A protein surface that mixes acidic, basic and nonpolar side chains poses a hard problem: a binder must cover the nonpolar patches while finding partners for the charges it takes out of water. Here that surface belonged to an AsnC family transcriptional regulator from Rhodobacterales, and the binder was an antibody Fv. All structures and binding outcomes below were predicted, not measured.

Target sequence: MSTCLFIQIRCKPGTTYKVAEDIARREIHSEMYSTSGDYDLLMKLYVPSDEDVGKYVNDNLLVVKGIERSLTTMTYKVF

Starting design: VH: EVQLVESGGGLVQPGGSLRLSCAASGYRLETHTNNWVRQAPGKGLEWVGRIHPIIGRLQYSGKFKGRFTISADTSKNTAYLQMNSLRAEDTAVYYCARDNTDGDGGGFVWGQGTLVTVSS VL: DIQMTQSPSSLSASVGDRVTITCRSSQSMDNLFSFSFLEWYQQKPGKAPKLLIYKTSNLASGVPSRFSGSGSGTDFTLTISSLQPEDFATYYCFQFNRLLNTFGQGTKVEIK

Numbering runs sequentially along each chain. Binder residues are marked VH or VL, and unmarked residues belong to the target.

In the starting model, VL F35 and VL F37 lay against the target helix bearing E21, A24 and R25. The VH loops met the following stretch, R26 to S30, and a patch around Y46 and P48.

The first variant was VH R57→I / VL F37→W / VL F96→Y. The arginine, in CDR-H2, had formed a salt bridge with E27; VL F37, in CDR-L1, had covered E21, A24 and R25; and VL F96, in CDR-L3, had touched R25. With these swaps in the sequence, predicted affinity was far lower. No reliable pose emerged, so a lost charge pair and crowding by larger rings were only possible explanations.

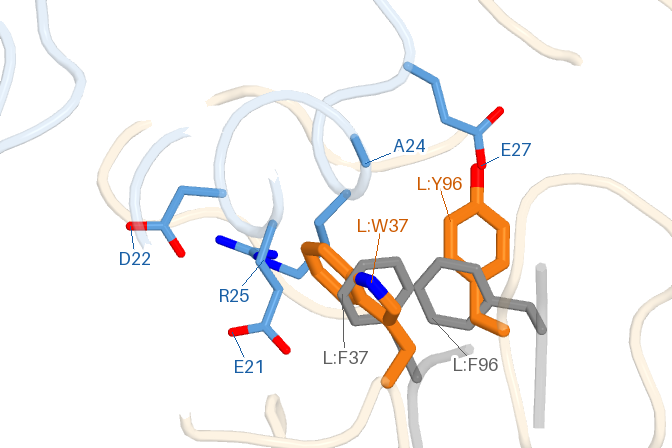
VL F37→W / VL F96→Y, laid onto the earlier pose near target E21, A24, R25 and E27, with old side chains gray, new ones orange and target residues blue. Only one of the repeated predictions is pictured each time, with dashes for its possible hydrogen bonds; only those that persist from model to model count as bonds in the text.

Next came VH R28→I / VH I55→T / VL F35→R. In CDR-H1, VH R28 had rested on P48 and paired with D50. VH I55 had lain along I28, H29 and S30, and VL F35 across Y17, A20, E21 and A24. Once these were introduced, the Fv became a much weaker binder in the prediction. It could not be placed with confidence, perhaps because a salt bridge and nonpolar packing were removed together.

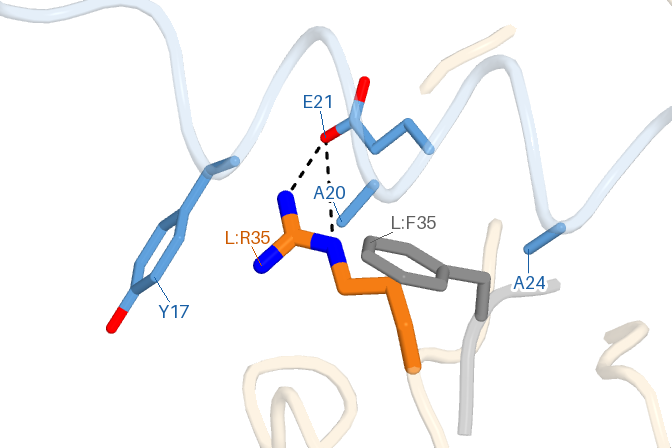
VL F35→R beside target Y17, A20, E21 and A24.

VL S36→T / VL N101→K changed residues in CDR-L1 and CDR-L3 that had no stable contact with the target. On this prediction, the pair made binding stronger, and it was carried forward. Neither new residue made a steady contact, although VH R57 gained a hydrogen bond to the H29 backbone. The added positive charge may have suited nearby E27, but the contacts did not establish a cause.

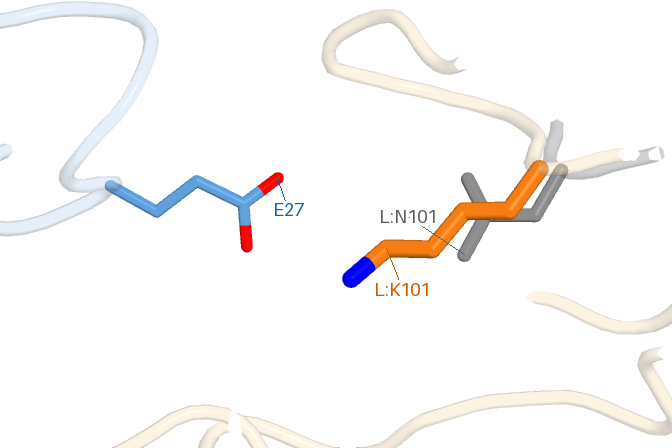
VL N101→K near target E27.

Onto that design went VH T33→S / VL L99→D. The CDR-H1 threonine had hydrogen-bonded to E27, while the CDR-L3 leucine had no regular partner. The computed effect was favorable, and both swaps were kept. The serine only grazed E27 and the aspartate found no partner, but VH H52 and VH I55 now settled against E27, while VL K55 lost a salt bridge with E21. Removing the threonine methyl may have let its neighbors approach.

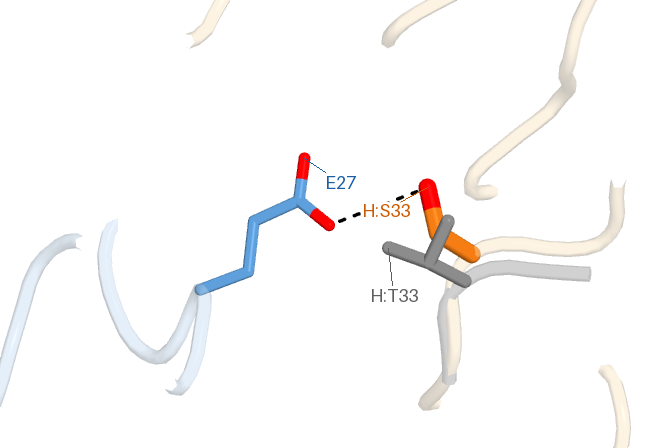
VH T33→S beside target E27.

VH R57→K / VL F35→L followed. The arginine had paired with E27 and hydrogen-bonded to the backbone of H29 and S30, and the phenylalanine had covered A20, E21 and A24. Placed in the best design so far, these swaps shifted predicted binding sharply for the worse. Lysine scarcely reached E27 and made no backbone bonds, while leucine traded A20 for Y17. Charge alone probably could not replace arginine's branched hydrogen-bonding group, though the lost ring may also have mattered.

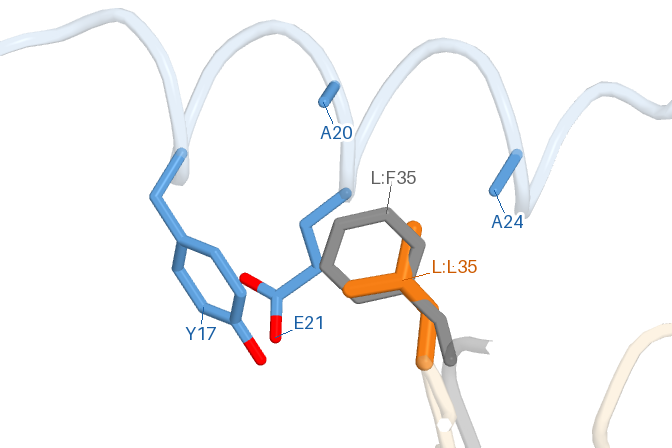
VL F35→L with target Y17, A20, E21 and A24.

In VH S33→P / VH I55→A / VL F35→L, the serine had brushed E27, the isoleucine had met E27, H29 and S30, and the phenylalanine had lain on the helix. Swapping these in was predicted to leave a far weaker binder. No dependable pose resulted. Proline restricts the backbone and the other swaps shrink nonpolar side chains, so any could have contributed.

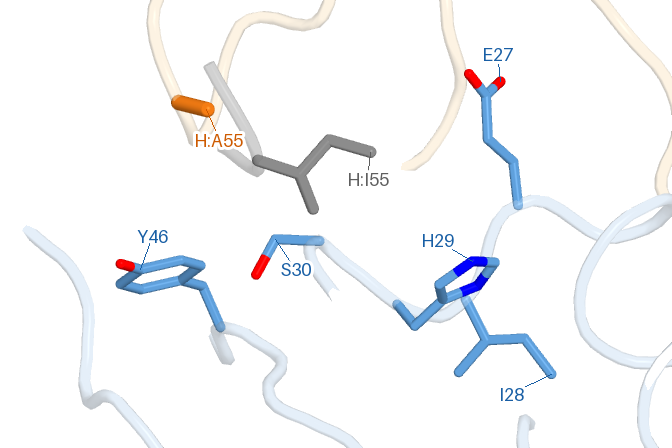
VH I55→A, laid onto the earlier pose near target E27, H29, S30 and Y46.

Another variant carried VH D99→N / VH D102→E / VL D30→V. In CDR-H3, VH D99 had sat close to the similarly charged E27; the other aspartates had no lasting contacts. With these swaps in place, predicted affinity was higher, and this became the best design so far. VH N99 lightly touched R25, R26 and E27, VH E102 grazed R26, and VL V30 stayed out of contact. Elsewhere, hydrogen bonds formed from the VH T31 backbone to Y56 and from VH H32 to N60, and packing on E27 passed from VH H52 and VH I55 to VH S33. Relief of repulsion was a plausible cause, although no swap was tested alone.

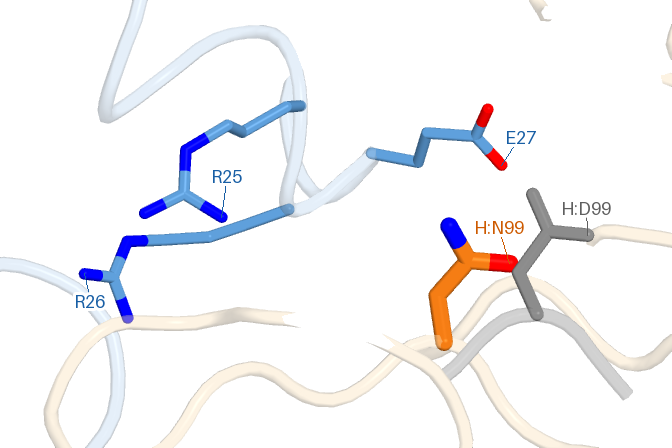
VH D99→N near target R25, R26 and E27.

VH S33→Y / VL F37→I replaced a serine now hydrogen-bonded to E27 and the ring over E21, A24 and R25. Once they were introduced, the modelled Fv became a weaker binder. Tyrosine touched E27 without the hydrogen bond, isoleucine missed A24, and the VH T31 packing on Y56 and VH H32 bond to N60 disappeared. Added bulk may have displaced CDR-H1 while the helix lost cover.

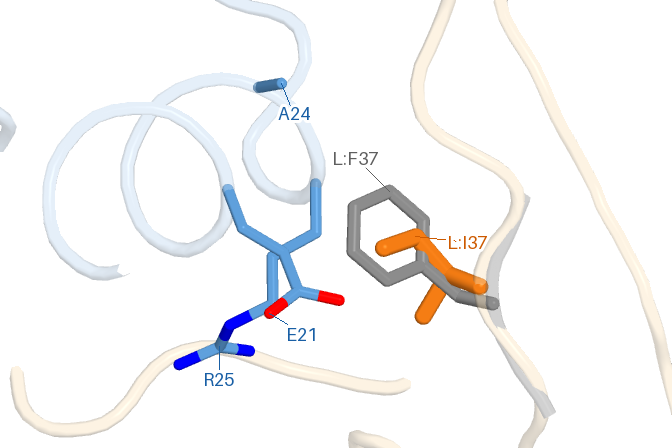
VL F37→I beside target E21, A24 and R25.

VL S34→G / VL T56→V altered CDR-L1 and CDR-L2 residues without consistent target contacts. On this prediction, binding was about the same, and the swaps were not kept. Both positions remained unengaged, which probably explained the tolerance. A new backbone hydrogen bond from VH D104 to R26 brought no evident benefit.

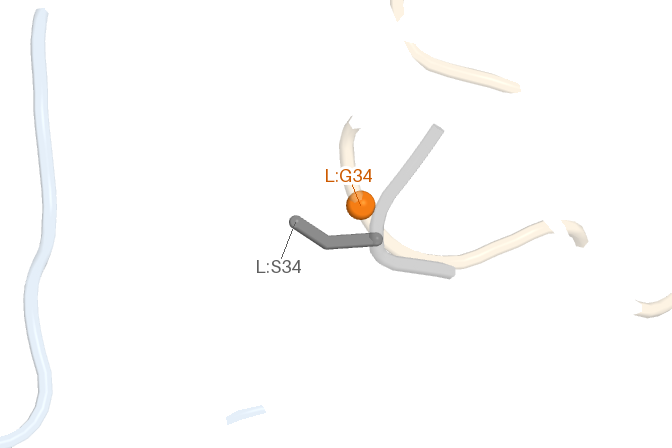
VL S34→G, with no target residue close enough to draw.

In VH I55→L / VH N100→S / VL F37→M, the isoleucine had rested on S30 and Y46, the CDR-H3 asparagine had grazed R26, and the phenylalanine had covered the helix. The predicted effect was strongly unfavorable. Leucine exchanged Y46 for H29, methionine missed A24, and the CDR-H1 bonds to Y56 and N60 were lost. R25 gained a hydrogen bond from the serine and a salt bridge from VL E39, which apparently could not offset the poorer fit.

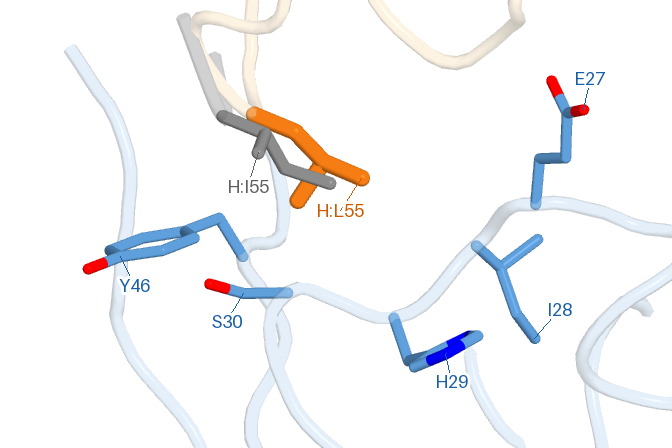
VH I55→L among target I28, H29, S30 and Y46.

Then came VH I55→V / VH T101→R / VL F35→H. The CDR-H3 threonine had nestled against R26 and N60, hydrogen-bonding to both; the isoleucine had touched S30 and Y46, and the ring A20, E21 and A24. In the best design so far, these swaps shifted computed binding unfavorably. Arginine added bonds to the target backbone, but valine lost Y46, histidine engaged only E21, and CDR-H1 lost its bonds to Y56 and N60. Those losses seemingly outweighed the new polar contacts.

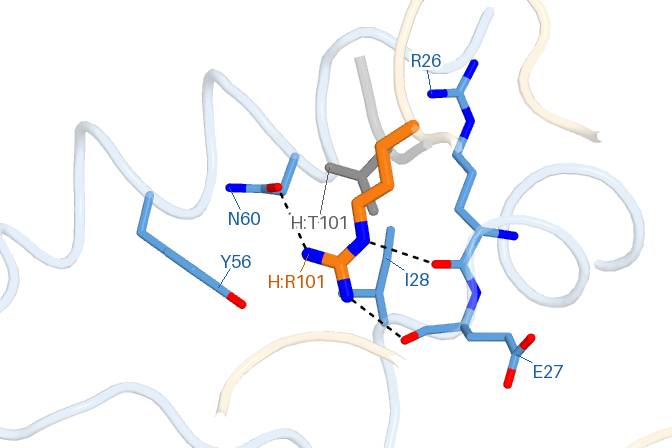
VH T101→R with target R26, E27, I28, Y56 and N60.

VH I54→F / VH T101→Q changed the same threonine and a CDR-H2 isoleucine lying against S2, Y46, V47 and P48. Swapping them in was expected to leave a weaker binder. Phenylalanine kept the same partners, and glutamine still bonded to R26 and N60. However, VH E30 left P48, and the CDR-H1 bonds to Y56 and N60 broke, suggesting that the larger side chains disturbed that neighboring loop.

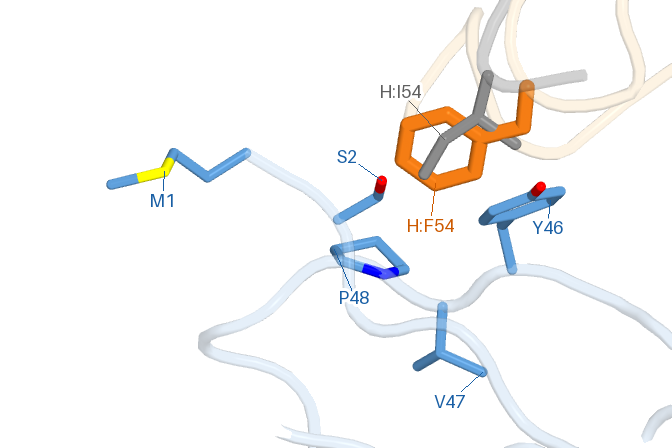
VH I54→F beside target S2, Y46, V47 and P48.

VH S33→G / VH G105→L / VL F35→H replaced the serine bonded to E27, a CDR-H3 glycine whose backbone bonded to R25, and the ring over A20, E21 and A24. With these in the sequence, modelled affinity was much lower. Leucine kept the backbone bond and reached R26, but glycine hardly met E27 and histidine touched only E21. Hydrogen bonds to H29, Y56 and N60 vanished, and new salt bridges elsewhere apparently did not compensate.

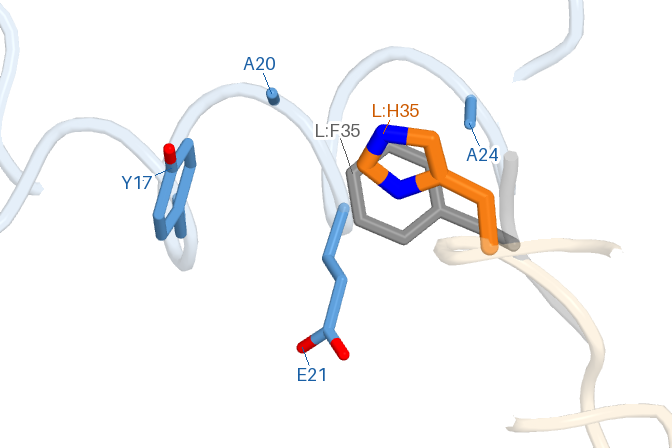
VL F35→H near target Y17, A20, E21 and A24.

In VH T31→F / VH T101→Y / VL F37→N, the first threonine had contacted P48 and Y56, the second R26 and N60, and the phenylalanine the helix. Once these were introduced, the Fv became a weaker predicted binder. VH F31 left Y56 for the patch occupied by VH I54, tyrosine lost the hydrogen bond to N60, as did VH H32, and asparagine retained only R25. The new rings may have crowded places better suited to threonine.

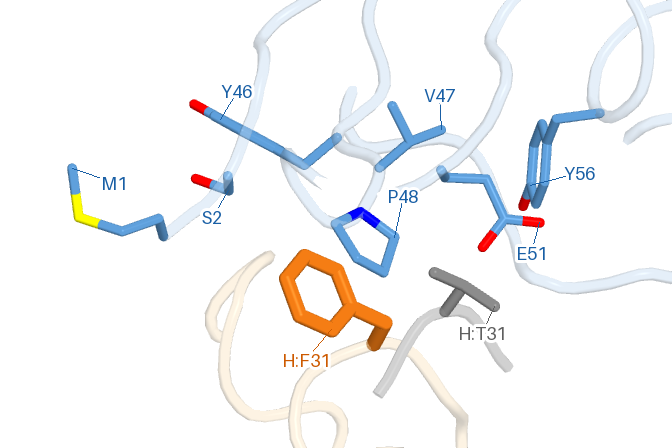
VH T31→F among target S2, Y46, V47, P48 and Y56.

VH N99→P / VL F35→M / VL K55→R changed the asparagine that skimmed R25 to E27, the ring on the helix, and a CDR-L2 lysine paired with D22 beside R25. On this prediction, the swaps made binding weaker. Proline pressed against R26 and E27, methionine missed A24, and VH T101 lost its packing on N60. Arginine kept the D22 salt bridge but lay near K18 as well as R25, so repulsion may have added to the lost packing.

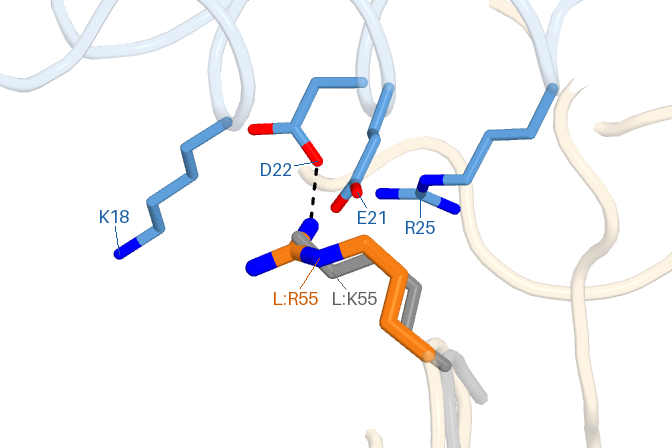
VL K55→R near target K18, E21, D22 and R25.

The best design overall therefore carried VH T33→S / VH D99→N / VH D102→E / VL D30→V / VL S36→T / VL L99→D / VL N101→K. It was predicted to bind far better than the starting design, with a confidently modelled interface.

Final design: VH: EVQLVESGGGLVQPGGSLRLSCAASGYRLETHSNNWVRQAPGKGLEWVGRIHPIIGRLQYSGKFKGRFTISADTSKNTAYLQMNSLRAEDTAVYYCARNNTEGDGGGFVWGQGTLVTVSS VL: DIQMTQSPSSLSASVGDRVTITCRSSQSMVNLFSFTFLEWYQQKPGKAPKLLIYKTSNLASGVPSRFSGSGSGTDFTLTISSLQPEDFATYYCFQFNRDLKTFGQGTKVEIK

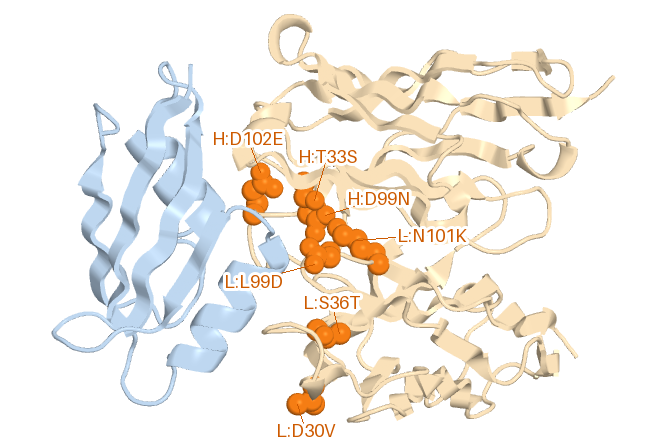
The whole final complex, with the target pale blue, the binder pale orange and side chains that differ from the start as orange spheres.

For this target, the predictions favored surrounding E27 with positive charges and hydrogen-bond donors. In the final model, VH R50 and VL K101 formed salt bridges with it, the small VH S33 offered a hydroxyl, and VH N99 was neutral. Nearby, VH H52 and VH R57 held the target loop's backbone. On the helix, the preferred arrangement was phenylalanine at VL 35 and VL 37, lysine at VL 55 for D22, and aromatic VL Y54 and VL F96 against R25, with the CDR-H3 backbone bonding to R25 and R26. Isoleucines at VH 54 and VH 55 suited the Y46 patch, VH R28 paired with D50, and polar VH T31, VH H32 and VH T101 secured Y56 and N60.

The predictions argued against an acid beside E27, against replacing VH R57, VH I55 or the phenylalanines at VL 35 and VL 37, and against extra bulk at VH 31, VH 33, VH 54 or VH 101. Because swaps came in groups, these were patterns and not isolated effects. Variants that lost the CDR-H1 hold on Y56 and N60 were consistently predicted to bind less well, whatever they gained elsewhere.